Substitutions in a minibinder against a Micromonospora STAS domain protein

The starting design was an 81-residue minibinder that laid two helices and an N-terminal loop against a STAS domain-containing protein from Micromonospora.

Target sequence: MSDEQPIMWLSCHPGTDVTRISVAGELDLSNAHLLTELVETTVAASAPLVVIDLSEVSFFGAYGTSALVLAQRVLTGHGRRLILHRPSPLVRRVLGVTGTLAAFEVVDRPALPAVDHGSARPVVPMGSES

Starting binder: NNYGGYNMTKKEAEAALAFEKFALKIVKLQIERAKERVEEARKISKEALKKAEDRLEHLKTLKIILKRYIKLLEEEIEEMN

Structure prediction before any mutation:
């Protein structure tokens, strides 16, 4: 393991057309469940399109993969559509080799069509905020 | 299998492999505990049973993903030799 403690950041920005979830840092067995829990606690109030921004993820493995698979199952079970936005090369590699990449809709460009700001549900607390 | 220029060092791949192997040991224990919780939940309610069964199925799916990724890491480390 590295000399530093892993840090993972989650945020949720709801909107009327799009709910955006951003993930940053190292997604591993100690914290991957927080992403799933965020999706579970916000899905009833989420927009029809939910975007998970993975552009700042620096560590990703089987636990992260499982969290995304479960998030998709929760979202589709509530009639929502999931997009993975800008997965880092590491994330794309892991999803590819685990055989899960094809199950996701992935957008690699910085902008998405039809982004909006709506009423919020509480976001999951992060490891630190300053 | 083209991953767009992502290149693990051998040391990074070995660390990831060790981490995921440890995680596999943990998920195997979690599965056994989840099986026990299904039996307990069966005695409580249909809602409790469903929740316990969903948890067990999730853990089984995670185990499959872990095994696939471990195999990939082992293969990549071998190719670095």
């Amino acid at each position: 393991m590295s000399d530093e403690q892993p840090i993972m950041w989650l945020s949720c920005h709801p909107g009327t057309d799009v709910t955006r979830i951003s993930v940053a840092g190292e997604l591993d067995l100690s914290n991957a469940h927080l992403l799933t829990e965020l999706v579970e606690t916000t899905v009833a109030a989420s927009a029809p399109l939910v975007v998970i921004d993975l552009s700042e993820v620096s560590f990703f493995g089987a636990y992260g993969t499982s969290a995304l698979v479960l998030a998709q199952r929760v979202l589709t079970g509530h009639g929502r559509r999931l997009i993975l936005h800008r997965p880092s090369p590491l994330v794309r590699r892991v999803l590819g080799v685990t055989g899960t990449l094809a199950a996701f809709e992935v957008v690699d460009r910085p902008a998405l069509p039809a982004v909006d700001h709506g009423s919020a549900r509480p976001v999951v607390p992060m490891g630190s905020e300053s | 299998n083209n991953y767009g220029g992502y290149n693990m060092t051998k040391k990074e791949a070995e660390a990831a492999l060790a981490f995921e192997k440890f995680a596999l040991k943990i998920v195997k224990l979690q599965i056994e505990r989840a099986k026990e919780r299904v039996e307990e939940a069966r005695k409580i309610s249909k809602e409790a049973l469903k929740k316990a069964e969903d948890r067990l199925e999730h853990l089984k799916t995670l185990k499959i993903i872990l095994k696939r990724y471990i195999k990939l890491l082992e293969e990549e480390i071998e190719e670095m030799n």

Binder helix 2 supplied most of the interface, with H58, L62, I65, L66, R68, Y69 and L72 lying along the target's helical surface around A62, S66, V97 and T98. From helix 1, F19 met target loop residues D28, L29 and F59, and A23 rested on target Y63. The binder's Y3 and Y6 gathered around target R93, which also formed a salt bridge with binder E76. All structures and binding changes described here were computed, and none was checked by experiment.

1. Y3->R/I26->M/I65->V gave a large predicted loss against the starting design. Binder I65 had sat among target A62, T65, S66 and T98, and Y3 against target R93 and V97. The candidate could not be placed reliably. Valine may have underfilled its site, or arginine may have been repelled by target R93.

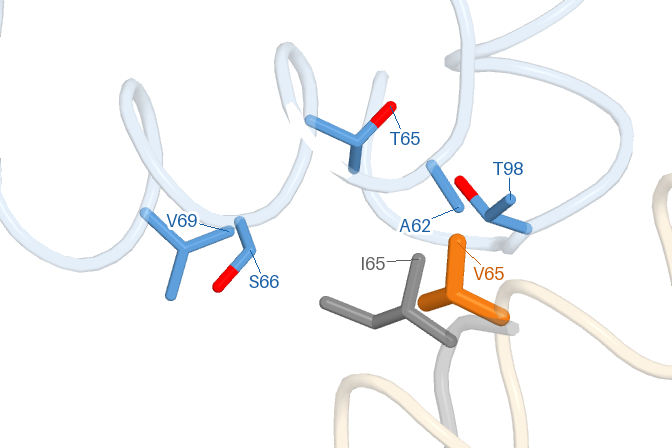
I65->V near target A62, T65, S66 and T98, with the old side chain gray, the new one orange and target residues blue. Each close-up shows one of several predicted models, with close polar atoms joined by dashes; a bond that most other predictions lack is treated as absent in the text.

2. With F19->Y/V27->A, predicted binding was much stronger, and this candidate became the running best. Binder Y19 kept the ring's contacts with target D28, L29 and F59 and added a hydrogen bond to the L29 backbone. Position 27 only grazed target Y63 before and after. The added hydroxyl was the likelier cause, though it was not tested alone. The gain came despite binder Y3 losing contact with target V97, and Y69 with target T98.

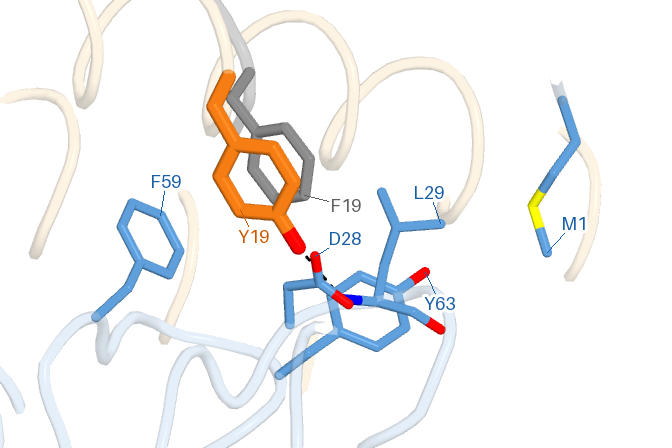
F19->Y beside target D28, L29 and F59.

3. L62->A/L66->S/R68->Q was predicted to be strongly deleterious. Binder L62 had covered target A62, Y63 and S66, L66 had touched target A62, and R68 had hydrogen-bonded to the backbone of target T98. No dependable binding mode emerged. Shortening two leucines a helical turn apart probably removed too much nonpolar surface.

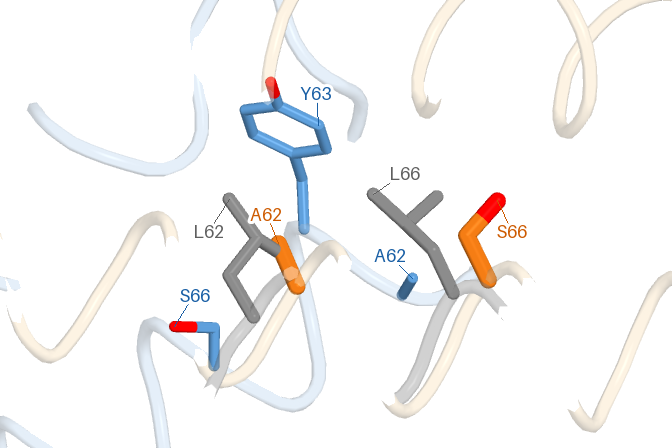
L62->A/L66->S with target A62, Y63 and S66.

4. Y6->W/E20->D/Y69->Q was expected to reduce affinity sharply. In the running best, Y6 lay on target P89, L90 and R93, E20 hydrogen-bonded to the backbone of target A62, and Y69 covered target G61 and V94. The new arrangement was uncertain, but a bulkier ring at 6, a shorter reach at 20 and a missing ring at 69 could each have contributed.

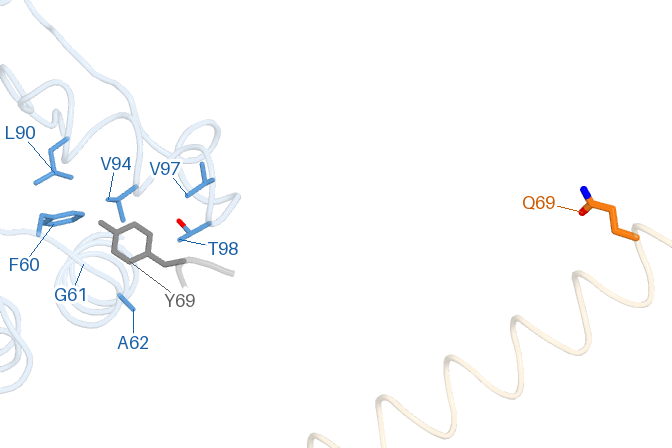
Y69->Q overlaid on the earlier design's pose, near target G61, V94 and V97.

5. A large predicted loss followed Q30->E/R68->P. Binder Q30 had hydrogen-bonded to target Y63 and R68 to target T98, and neither replacement held a lasting contact. A new salt bridge between binder E57 and target R73 evidently did not compensate. Proline lacks the backbone NH that a helix uses for hydrogen bonding, so it may also have distorted helix 2.

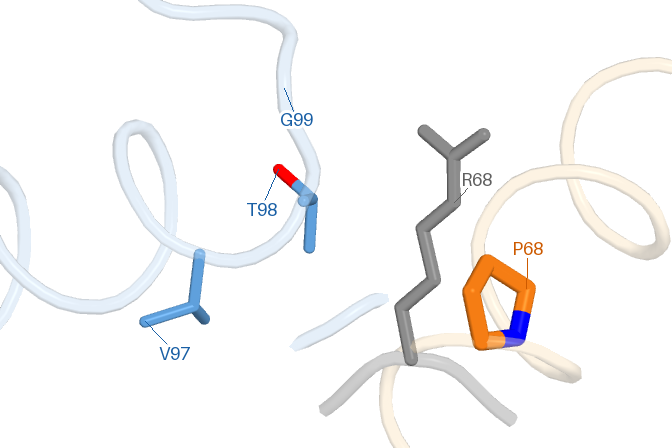
R68->P next to target V97, T98 and G99.

6. I26->V/R68->N was predicted to be beneficial, and both substitutions were carried forward. Binder position 26 still only brushed target Y63, while N68 gave up arginine's hydrogen bond and packing with target T98. These contacts did not explain the gain, but they suggested that the arginine was dispensable and that its removal alone was unlikely to account for candidates 3 and 5.

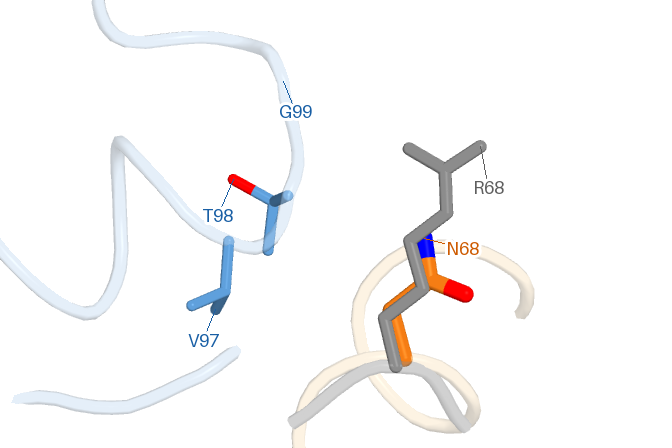
R68->N next to target V97, T98 and G99.

7. For R37->K/L72->V, predicted binding was much weaker than for the new running best. Neither residue at binder position 37 engaged the target steadily, and V72 touched target V97 just as leucine had. Both substitutions were chemically conservative, and the contacts offered no explanation for so large a drop.

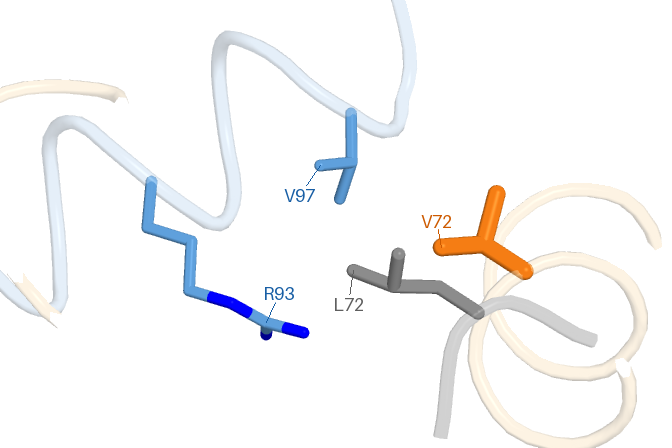
L72->V with target R93 and V97.

8. E20->L/A23->S/A27->L was expected to hurt badly. Binder A23 had rested on target Y63, the backbone of A27 had hydrogen-bonded to that same tyrosine, and E20 had lightly touched target G61 and A62. With no trustworthy placement of the candidate, one possible reading was that a polar serine and a bulky leucine spoiled the close fit around the target's ring.

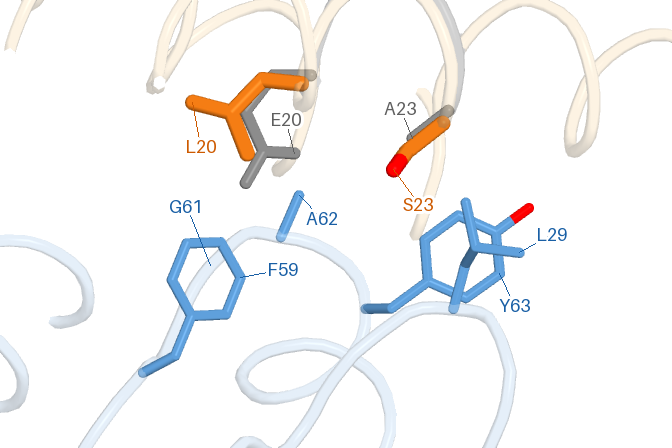
E20->L/A23->S overlaid on the earlier design's pose, near target G61, A62 and Y63.

9. E20->H/L72->D produced a large predicted loss. Binder E20 had skimmed target G61 and A62, and L72 had leaned on target V97. The candidate's position on the target was unresolved. Aspartate is a poor helix former and would have put a charge against a nonpolar valine, although the histidine could have shared the blame.

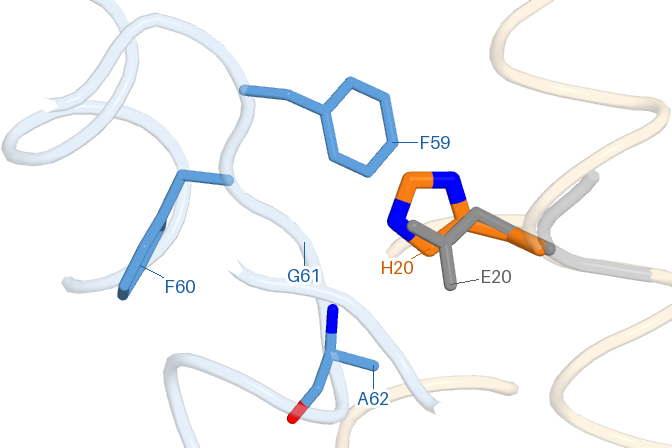
E20->H superposed on the earlier design's pose, beside target F59, G61 and A62.

10. T61->D/N68->I/L72->V was expected to enhance affinity and became the running best. Two binder positions that had lacked steady contacts joined the interface: D61 formed a salt bridge with target R73, and I68 settled against target T98. V72 stayed on target V97. Since L72->V had also appeared in the much poorer candidate 7, the new charge pair and nonpolar contact were the more plausible sources of the gain, though their shares could not be separated.

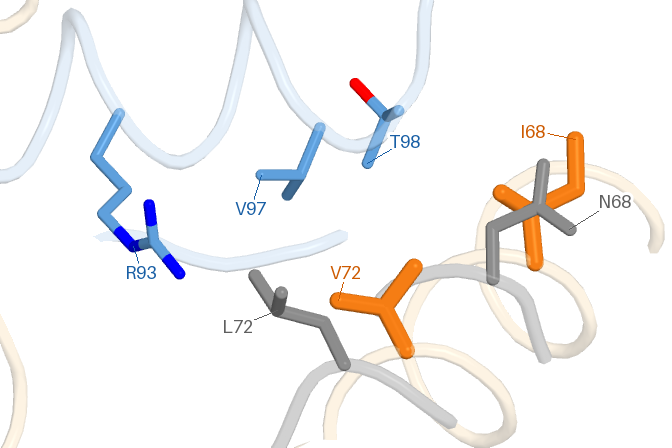
N68->I/L72->V with target R93, V97 and T98.

11. Y6->L/L66->F/I68->M left predicted binding far weaker. Binder L6 kept target R93 but lost the tyrosine's contacts with P89 and L90. F66 reached target Y63 as well as A62, and M68 remained on target T98. Elsewhere, binder Y3 slipped off target R92, and I65 off target S66. The smaller loop residue may have cost useful packing, while phenylalanine may have nudged helix 2 out of place.

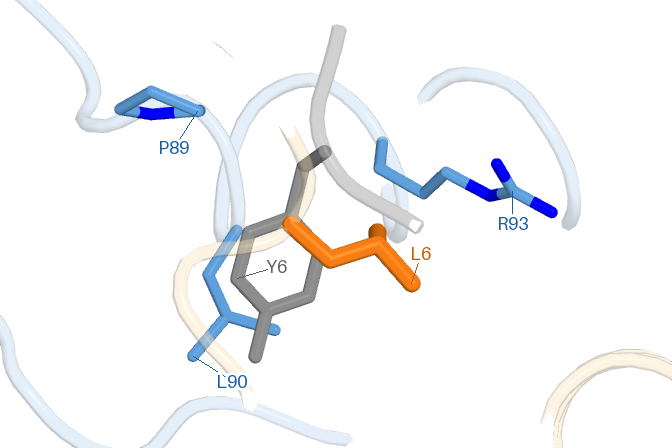
Y6->L beside target P89, L90 and R93.

12. A27->Q/L66->G was predicted to be highly deleterious. The binder's A27 backbone had hydrogen-bonded to target Y63, and L66 had contacted target A62. The modelled complex was too uncertain to read new contacts from. Glycine removes the side chain and tends to loosen a helix, and glutamine may have crowded the target's tyrosine.

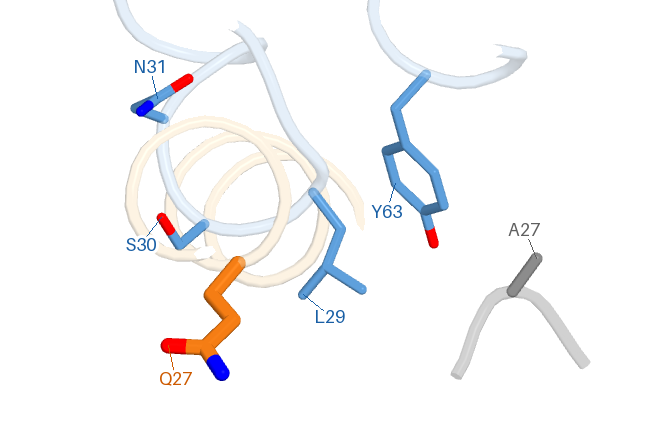
A27->Q overlaid on the earlier design's pose, near target L29, N31 and Y63.

13. E20->F/Y69->T brought a steep predicted loss. In the running best, Y69 spanned target G61, V94, V97 and T98, and E20 hydrogen-bonded to the backbone of target A62. No reliable pose was found. Threonine was probably too short to bridge that patch, and a phenylalanine side chain could not have replaced glutamate's hydrogen bond.

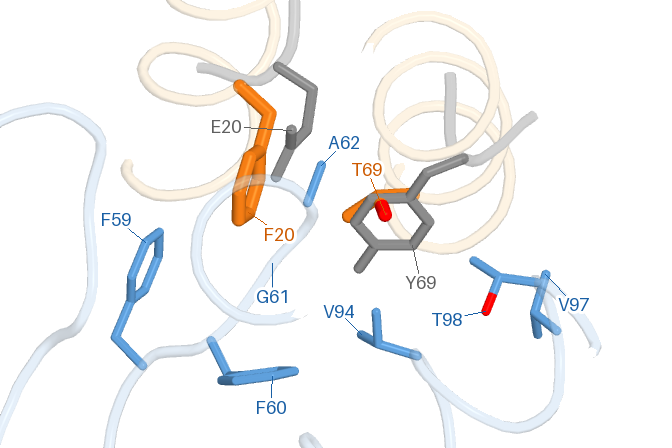
E20->F/Y69->T with target G61, A62, V94, V97 and T98.

14. Y6->Q/Y19->E/E20->M was expected to reduce affinity greatly. It removed the binder rings that had covered target P89 and L90 on one side and L29 and F59 on the other, along with the groups bonded to the target's L29 and A62 backbones. Where the candidate would sit was unclear. Glutamate at 19 might also have been repelled by target D28.

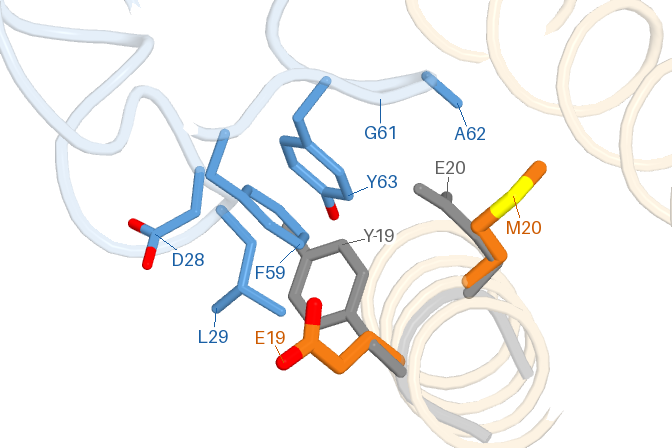
Y19->E/E20->M superposed on the earlier design's pose, near target D28, L29, F59 and A62.

15. N7->P/K63->E was predicted to be roughly neutral and was not kept. Neither binder position had a persistent target contact before or after, although binder Y3 lost its contact with target R92. A proline in a loop and a charge reversal outside the contact surface were apparently easy to accommodate.

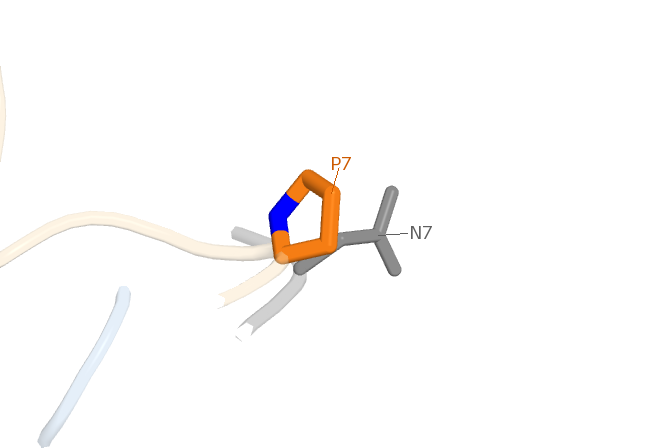
N7->P, with no target residue near enough to be drawn.

16. L62->F/Y69->E was expected to hurt severely. Binder L62 had fitted against target A62, Y63 and S66, and Y69 against target G61, V94, V97 and T98. The candidate had no well-defined placement. Burying glutamate on that largely nonpolar patch would probably have been costly, and phenylalanine may have been too large for the leucine's site.

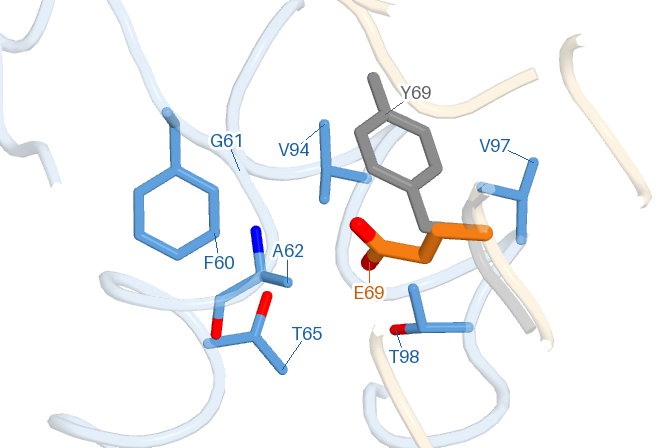
Y69->E overlaid on the earlier design's pose, near target G61, V94, V97 and T98.

The best design overall was candidate 10, which carried F19->Y/I26->V/V27->A/T61->D/R68->I/L72->V relative to the start. Its predicted binding was much stronger than the starting design's, and its interface was modelled with confidence.

Final binder: NNYGGYNMTKKEAEAALAYEKFALKVAKLQIERAKERVEEARKISKEALKKAEDRLEHLKDLKIILKIYIKVLEEEIEEMN

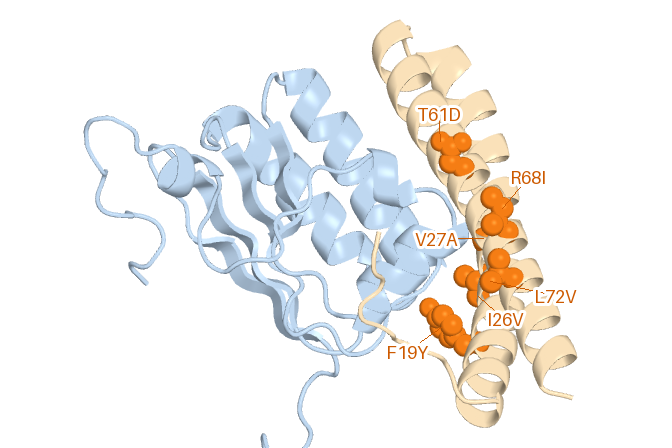
The final complex, with the target pale blue, the binder pale orange and side chains that differ from the start as orange spheres.

Against this target, the predictions favored a nonpolar stripe along binder helix 2. L62, I65 and L66 surrounded target A62, the Y69 ring spanned target G61, V94, V97 and T98, and aliphatic residues at 68 and 72 met target T98 and V97. Acidic residues flanked the stripe, D61 pairing with target R73 and E76 with target R93, although E76 was never varied.

On binder helix 1, they favored tyrosine at 19 and glutamate at 20, both able to hydrogen-bond to the target backbone. Small residues at 23 and 27 left room for target Y63, and Q30 gave it a polar partner. In the binder loop, they favored keeping Y3 and Y6 against the target helix bearing P89 and R93.

They disfavored candidates that shrank the central aliphatic residues at binder positions 62, 65 and 66, replaced the interface tyrosines or E20, put acids at 19, 69 or 72, or introduced proline or glycine into helix 2. Every candidate combined substitutions, so these preferences for single positions remained inferences.